Designing a minibinder against a DUF1922 domain-containing protein from Thermoprotei

Target sequence: MLVSARYRCVVCGRVFPKGQGIVLSYGDLTLSFHSSRCASRFFKSLVERVPREELKGYVKKIMEEYEEALSQREKARAKKI

Starting binder sequence: SNAKNLSPAELRAHKERMLSALELMKRFFAPVKVSPDKKANVRRAKRLYRRIRRRVLKPDEYVSKDEVIRYWVKMAKLLSPN

A model of the two together, with the target as the first chain:
């Protein structure tokens, strides 16, 4: 299959192919960032919110919060049609 | 803010916050799975970590949160299989 790996940025929602962006296999999670700016925004969120002993839970929670925000944007766009 | 306007106590408190951010950064990367063929990139990422930590620990040097985050992004790029 010639088209196999496409990633969606957890921060901005842009889709990008293998060979671009930043993709991390974080335990059982995949953290995909379209750009360095998006990765920077995510890491800033971690620094601002996470007590030292709870990091793994906050990584997952913050990923879910960004995904929900993207889902609401997608619903808003579809609604205007 | 401007680093030259910080009192010694303010600079010390800032350094403690940056050391906490660096510990979070180190712990963040612990569960990251890295391809076996990227061992050199792991060594380079560890060198970046030691370098930024050393800079934060210098008595008269101010290292901003944005600079710490830039190192975090550099390490993420090194460890990304993509």
């Amino acid at each position: 299959m010639l088209v196999s790996a496409r990633y969606r940025c957890v921060v901005c929602g842009r889709v990008f192919p293998k060979g671009q962006g930043i993709v991390l296999s974080y335990g059982d999670l995949t953290l995909s960032f379209h750009s360095s700016r998006c990765a920077s925004r995510f890491f800033k969120s971690l620094v601002e919110r996470v007590p030292r002993e709870e990091l793994k839970g906050y990584v997952k929670k913050i990923m879910e919060e960004y995904e929900e925000a993207l889902s609401q944007r997608e619903k808003a766009r579809a609604k205007k049609i | 803010s401007n680093a030259k306007n910080l009192s010694p106590a303010e600079l010390r408190a800032h350094k403690e916050r940056m050391l906490s951010a660096l510990e979070l950064m180190k712990r963040f990367f612990a569960p990251v799975k890295v391809s076996p063929d990227k061992k050199a990139n792991v060594r380079r990422a560890k060198r970046l970590y030691r370098r930024i930590r050393r800079r934060v620990l210098k008595p008269d040097e101010y290292v901003s949160k944005d600079e710490v985050i830039r190192y975090w992004v550099k390490m993420a790029k090194l460890l990304s299989p993509n």

All structures and binding effects described here are computed predictions, and none has been measured.

Variant 1. The starting design, which serves as the current lead, receives two loop mutations: V to T at position 32 and K to V at position 33. V32 only grazes target L24, S25 and Y26, while K33 rests against target S25 and shares a backbone hydrogen bond with it. This variant is predicted to bind less tightly than the current lead and is dropped. Neither new residue holds a steady contact, and the backbone bond from binder P31 to target G27 disappears. Two adjacent beta-branched residues may shift the loop away from the target's strand.

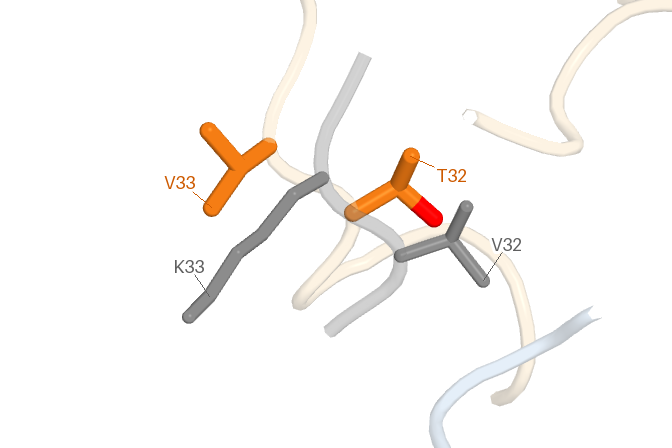
V to T at position 32 and K to V at position 33, with the old binder overlaid on the new pose, old side chains gray and new ones orange; target residues, blue in other close-ups, are too distant to draw. Only one of the repeated predictions is pictured each time, with dashes for its possible hydrogen bonds; only those that persist from model to model count as bonds in the text.

Variant 2. The mutation is R to E at position 27, in helix 1, where the arginine hydrogen-bonds to the backbone of target R52. With it, the modelled binder appears to bind about as tightly, so the current lead stays. E27 lies against R52 and forms a salt bridge with it. Trading one exposed polar interaction for another probably gains little, because water competes for both.

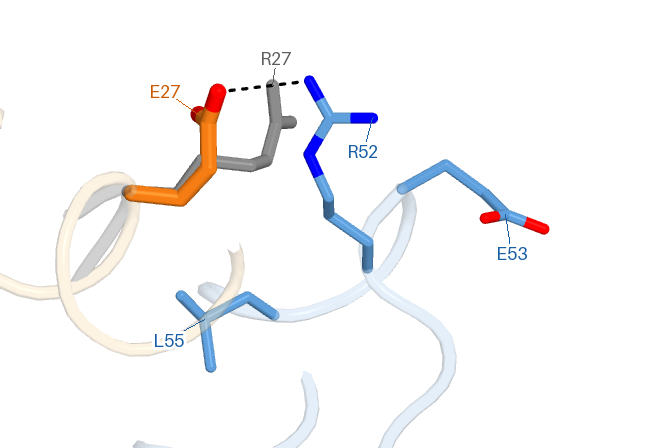
R to E at position 27, with target R52, E53 and L55.

Variant 3. Helix 3 receives I to N at position 69 and W to L at position 72. I69 touches target S40, F43 and K44, and W72 covers target F43, L46 and V47. With these mutations, the binder is expected to grip the target worse, and both are discarded. N69 keeps only K44, and L72 only F43. Binder M25 and F29 pick up contacts with F43, but apparently cannot make up for the lost hydrophobic cover.

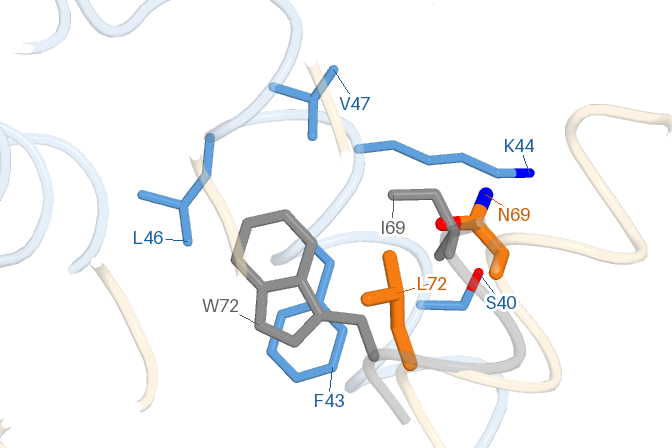
I to N at position 69 and W to L at position 72, with target S40, F43, K44, L46 and V47.

Variant 4. The mutations are K to Y at position 33 and P to V at position 81, both in loops. K33 is backbone-bonded to target S25, and P81 just brushes target V23. Owing to this pair, the predicted complex strengthens, and the variant becomes the current lead. Y33 keeps the S25 bond, V81 lies against V23 and bonds to its backbone, and binder N82 gains a bond to target P17. Proline has no backbone NH to donate, so replacing it plausibly helps the tail pair with the strand, although neither mutation is tested alone.

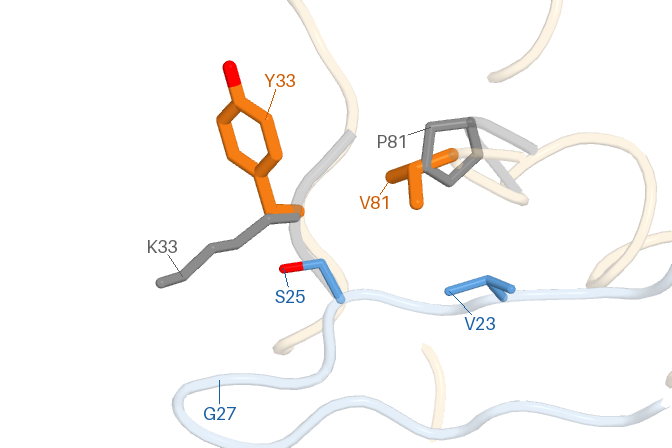
K to Y at position 33 and P to V at position 81, with target V23, S25 and G27.

Variant 5. This variant carries R to F at position 27 and D to M at position 66. R27 touches and hydrogen-bonds to target R52, while D66, in helix 3, forms a salt bridge with target K44. The variant is predicted to bind far less tightly than the current lead and is set aside. F27 turns to target Y26 and M63, and M66 hardly reaches target S40. Two polar links vanish, and binder L24 and F28 each lose a contact, suggesting that helix 1 is displaced.

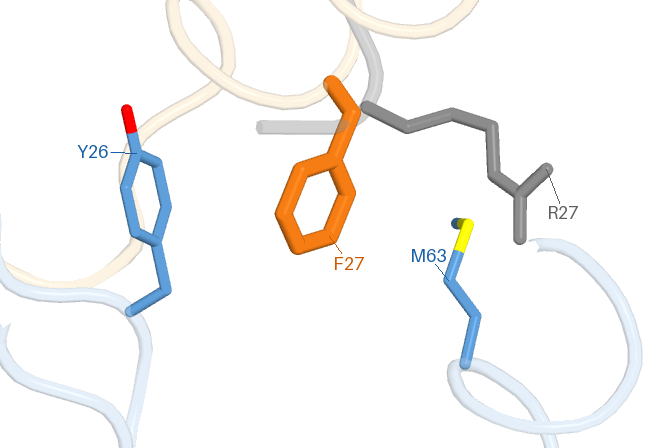
R to F at position 27, with the old binder overlaid on the new pose and target Y26 and M63.

Variant 6. The mutations are R to K at position 27, which contacts target R52, and A to Y at position 76, in helix 3, which sits against target L24 and F43. With them, the modelled binder appears to bind much less tightly, and neither is kept. K27 leaves R52 and only skims target L55. Y76 has the same partners as the alanine, but binder K77 loses a hydrogen bond to target S36. The ring may be too bulky for this spot, though the lost R52 contact could also matter.

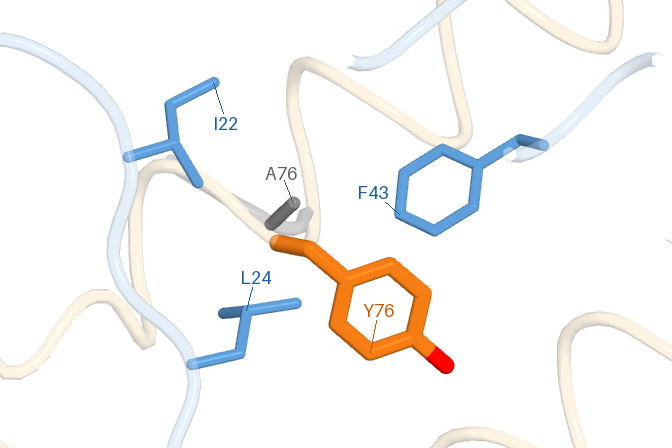
A to Y at position 76, with target I22, L24 and F43.

Variant 7. The loops receive V to W at position 32 and S to M at position 80. V32 touches target Y26, while S80 touches target I22 and hydrogen-bonds to the backbone of target V23. With these mutations, the binder is expected to grip far worse, so the current lead stands. W32 spreads over target L24, S25 and Y26, and M80 keeps I22 but loses the hydrogen bond. Binder L24 and F28 also lose hydrophobic contacts, so the added bulk may unseat helix 1.

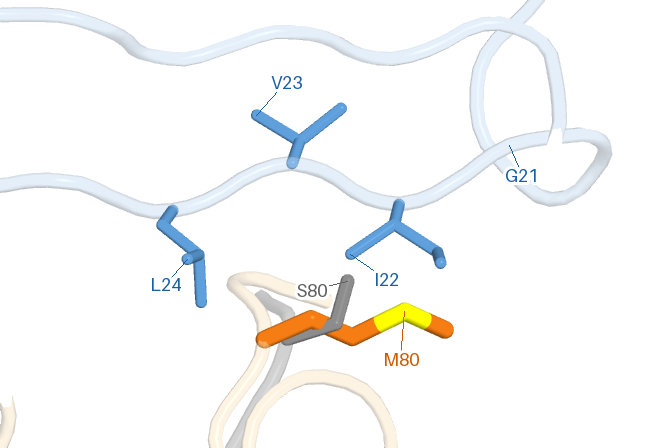
S to M at position 80, with target G21, I22, V23 and L24.

Variant 8. The mutations are A to L at position 21, in helix 1, and W to L at position 72. A21 touches target V47, and W72 spans target F43, L46 and V47. Owing to these changes, the predicted complex weakens greatly, and they are abandoned. L21 reaches both L46 and V47, but L72 again retains only F43, and binder L24 and F28 shed contacts. Leucine probably underfills the tryptophan's space, while the larger residue at 21 may crowd its neighbors.

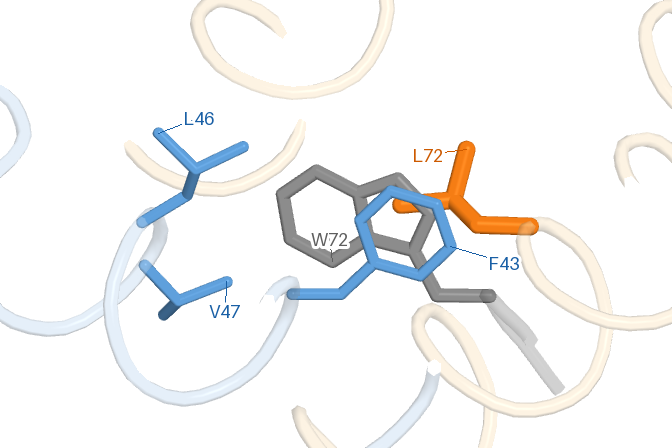
W to L at position 72, with target F43, L46 and V47.

Variant 9. Here Y to K at position 33 restores the original residue, alongside K to L at position 65, in helix 3. Y33 is backbone-bonded to target S25, and K65 forms a salt bridge with target E48. This variant is predicted to bind more tightly than the current lead and replaces it. K33 keeps the S25 bond and now also touches and hydrogen-bonds to target G27. L65 settles against target V47. Extending the hydrophobic patch may be worth more than an exposed salt bridge, but either mutation could be responsible.

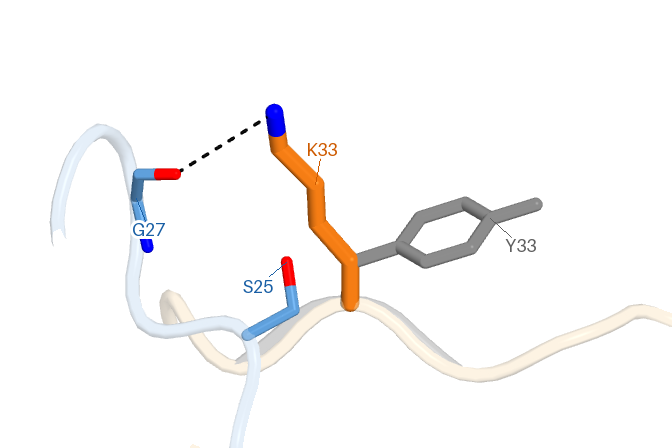
Y to K at position 33, with target S25 and G27.

Variant 10. The mutations are L to M at position 65, which touches target V47, and V to I at position 81, which touches and backbone-bonds to target V23. With them, the modelled binder appears to bind about as tightly, and the current lead is retained. Both new residues preserve these contacts, and I81 also reaches target S25. Similar hydrophobic side chains seem to do the same job here.

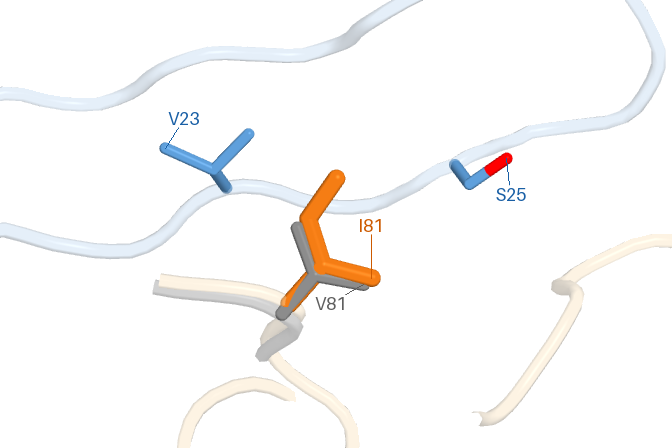
V to I at position 81, with target V23 and S25.

Variant 11. The single mutation is V to F at position 73, in helix 3, where valine nestles among target S36, A39, S40 and F43. With it, the binder is expected to grip much worse, so the valine stays. F73 keeps S36 and A39 and reaches target I22, but loses S40 and F43, and binder K77 loses its bond to S36. The ring seems too large to sit where valine fits against the target's helix.

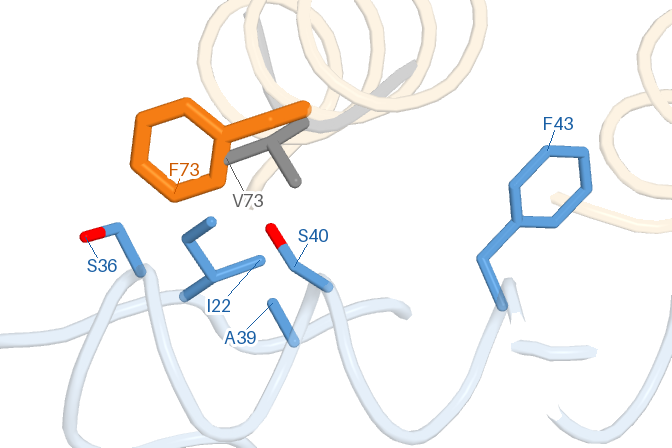
V to F at position 73, with target I22, S36, A39, S40 and F43.

Variant 12. The mutation is W to F at position 72, where tryptophan covers target F43, L46 and V47. The predicted complex stays about as strong as before, and the current lead is unchanged. F72 holds F43 and V47, although it loses L46 and binder L65 slips off V47. Both leucine variants kept only F43 here, which suggests that a broad aromatic face is what bridges this patch.

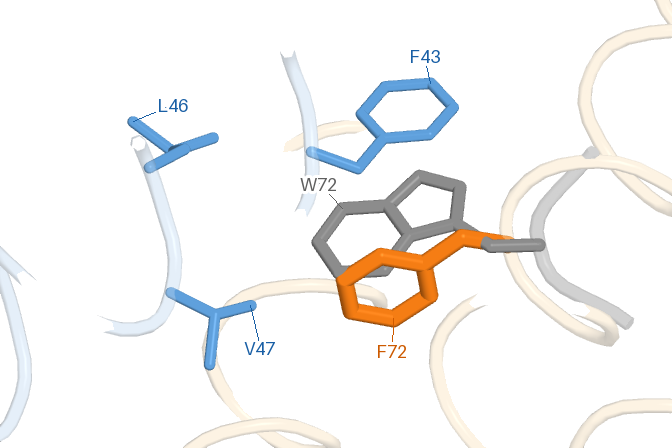
W to F at position 72, with target F43, L46 and V47.

Variant 13. The mutations are K to E at position 77 and N to E at position 82, the binder's C-terminus. K77 touches target I22 and hydrogen-bonds to target S36. N82 touches target Y7, K18, G19 and V23 and bonds to the backbones of P17, G19 and Q20. This variant is predicted to bind about as tightly as the current lead and is not adopted. E77 keeps only I22, and E82 only G19 and V23. The lost hydrogen bonds may contribute little, perhaps because water readily replaces them.

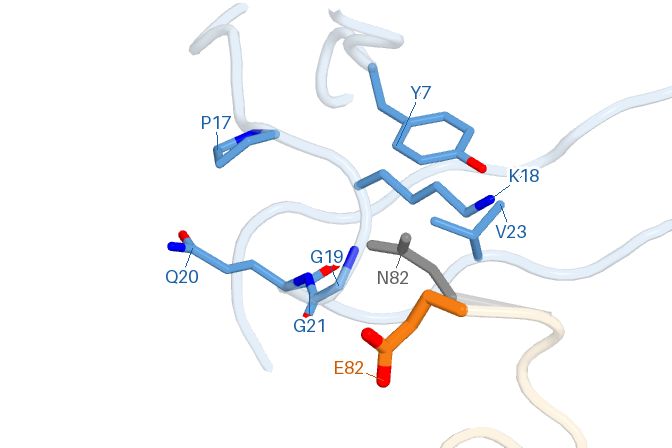
N to E at position 82, with target Y7, P17 to G21, and V23.

Variant 14. The loop receives V to L at position 32 and K to E at position 33. V32 touches target Y26, and K33 bonds to target S25 and G27. With these mutations, the modelled binder appears to bind about as tightly, so neither is carried forward. L32 adds target L24, while E33 touches Y26 and G27 and keeps the S25 backbone bond. Lysine, tyrosine and glutamate all sustain that bond, so backbone geometry probably matters more than charge at position 33.

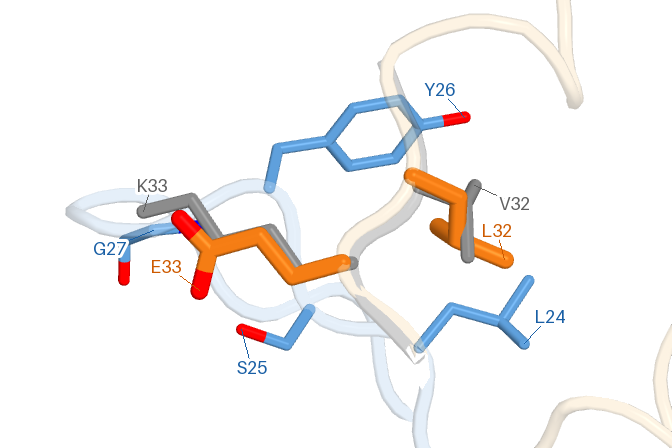
V to L at position 32 and K to E at position 33, with target L24, S25, Y26 and G27.

Variant 15. The mutation is F to L at position 28, in helix 1, where the ring is surrounded by target L24, Y26, L31, F43, L46 and V59. With it, the binder is expected to grip far worse, and the phenylalanine is kept. L28 reaches only Y26 and F43, and the backbone bond from binder P31 to target G27 is lost. Leucine is hydrophobic too, but probably too small to fill this pocket.

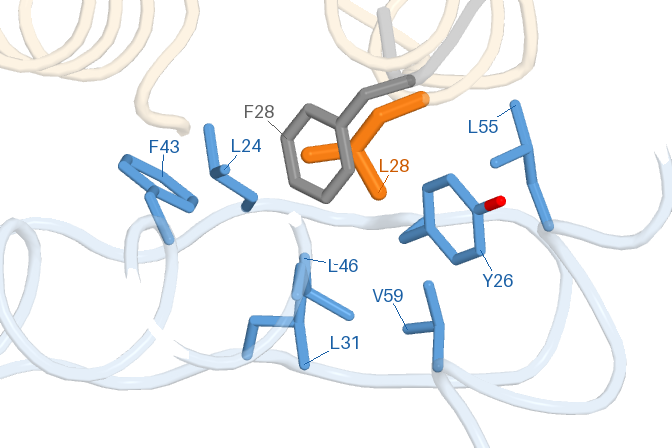
F to L at position 28, with target L24, Y26, L31, F43, L46, L55 and V59.

Variant 16. The mutation is P to E at position 31, at the end of helix 1, where proline touches target Y26 and backbone-bonds to target G27. Owing to this change, the predicted complex strengthens, and the variant becomes the current lead. E31 makes the same contacts, so they do not explain the gain. One possibility is that removing proline's ring relaxes the local backbone.

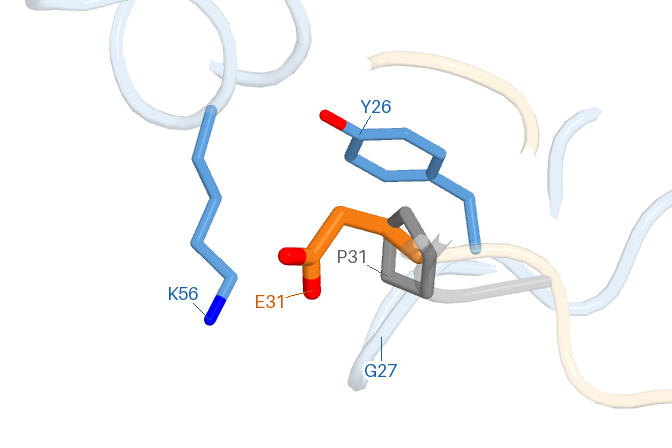
P to E at position 31, with target Y26, G27 and K56.

Variant 17. This variant combines F to L at position 28 with E to G at position 31. F28 fills the hydrophobic pocket, and E31 contacts target Y26 and G27. The variant is predicted to bind less tightly than the current lead and is dropped. L28 again reaches only target Y26 and F43, G31 makes only glancing contacts, and binder K33 lets go of G27. The underfilled pocket is a likely cause, given variant 15, and glycine's flexibility may loosen the adjoining loop.

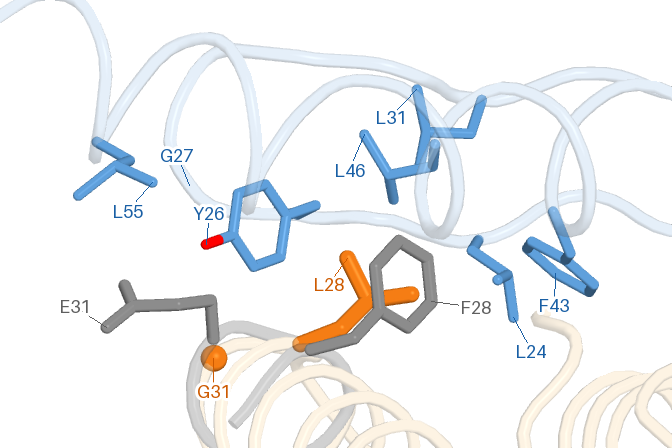
F to L at position 28 and E to G at position 31, with target L24, Y26, G27, L31, F43, L46 and L55.

Variant 18. The mutations are V to I at position 68, a helix 3 residue with no steady target contact, and V to N at position 81, which touches and backbone-bonds to target V23. With them, the modelled binder appears to bind about as tightly, and the current lead remains. I68 likewise makes no steady contact, while N81 keeps the backbone bond and adds a hydrogen bond to target S25. Since valine, isoleucine and asparagine all serve, position 81 seems to act mainly through its backbone.

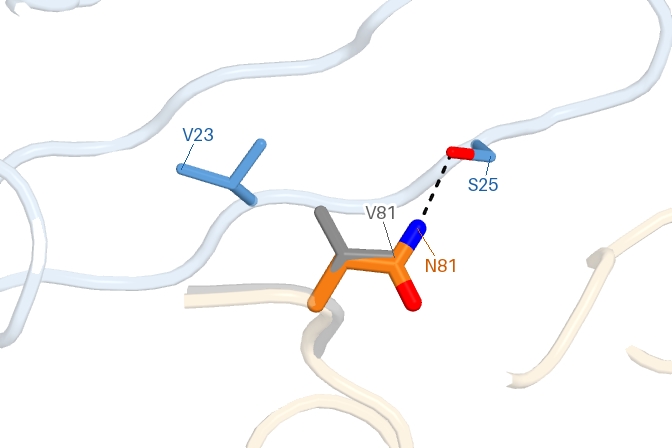
V to N at position 81, with target V23 and S25.

Variant 19. The mutations are V to M at position 32 and N to L at position 82. V32 lightly brushes target L24, S25 and Y26, while N82 touches target Y7, K18 and V23 and bonds to the backbones of P17, G19 and Q20. With this pair, the binder is expected to grip worse, and both are discarded. M32 rests on target L24, and L82 keeps the packing but none of the hydrogen bonds. Variant 13 lost those bonds without penalty, so the cause may instead be a nonpolar residue beside this polar loop, or the methionine.

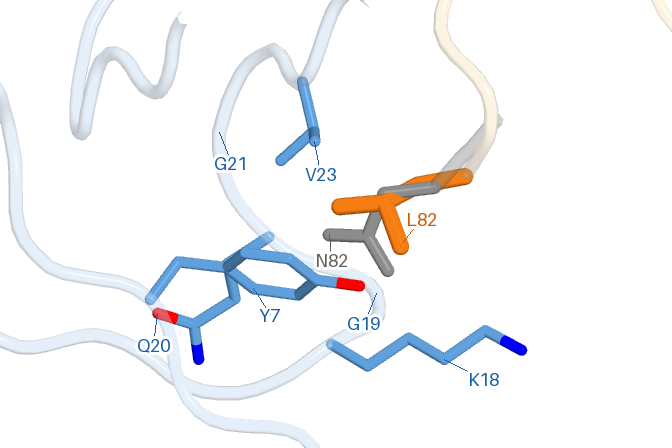
N to L at position 82, with the old binder overlaid on the new pose and target Y7, K18 to G21, and V23.

The best design overall is variant 16, which carries P to E at position 31, K to L at position 65 and P to V at position 81. It is predicted to bind far better than the starting design, with a confidently modelled interface.

Final binder sequence: SNAKNLSPAELRAHKERMLSALELMKRFFAEVKVSPDKKANVRRAKRLYRRIRRRVLKPDEYVSLDEVIRYWVKMAKLLSVN

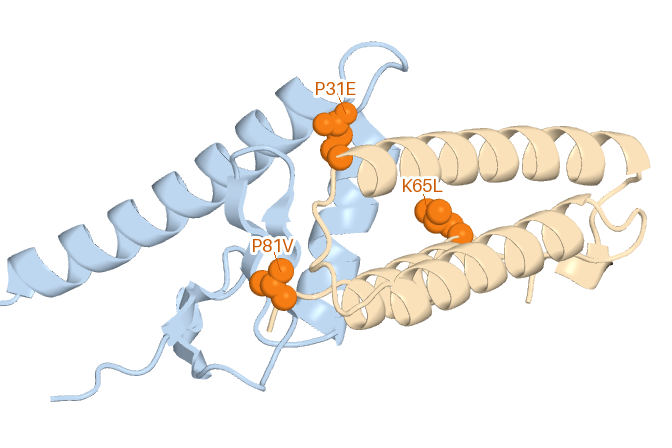
The whole final complex, with the target pale blue, the binder pale orange and side chains that differ from the start shown as orange spheres.

The predictions favor a closely fitted hydrophobic core around target F43, L46 and V47. Binder position 28 wants phenylalanine, position 72 an aromatic ring, and position 73 a compact residue such as valine. Binder L24 and I69 complete this core, and leucine or methionine at 65 extends it over V47. Alanine remains the safer choice at 21 and 76, although larger residues there were tried only alongside other mutations.

Around the core, the predictions favor backbone hydrogen bonds from binder positions 31, 33 and 81 to target G27, S25 and V23, respectively. Glutamate is preferred to proline at 31, while 33 and 81 accept varied side chains. Position 27 accepts arginine or glutamate against target R52, and the best designs keep D66, S80 and a polar residue at 82. The changes to avoid are leucine at 28 or 72, a bulky ring at 73, and loop mutations that break the backbone pairing along the target's strand.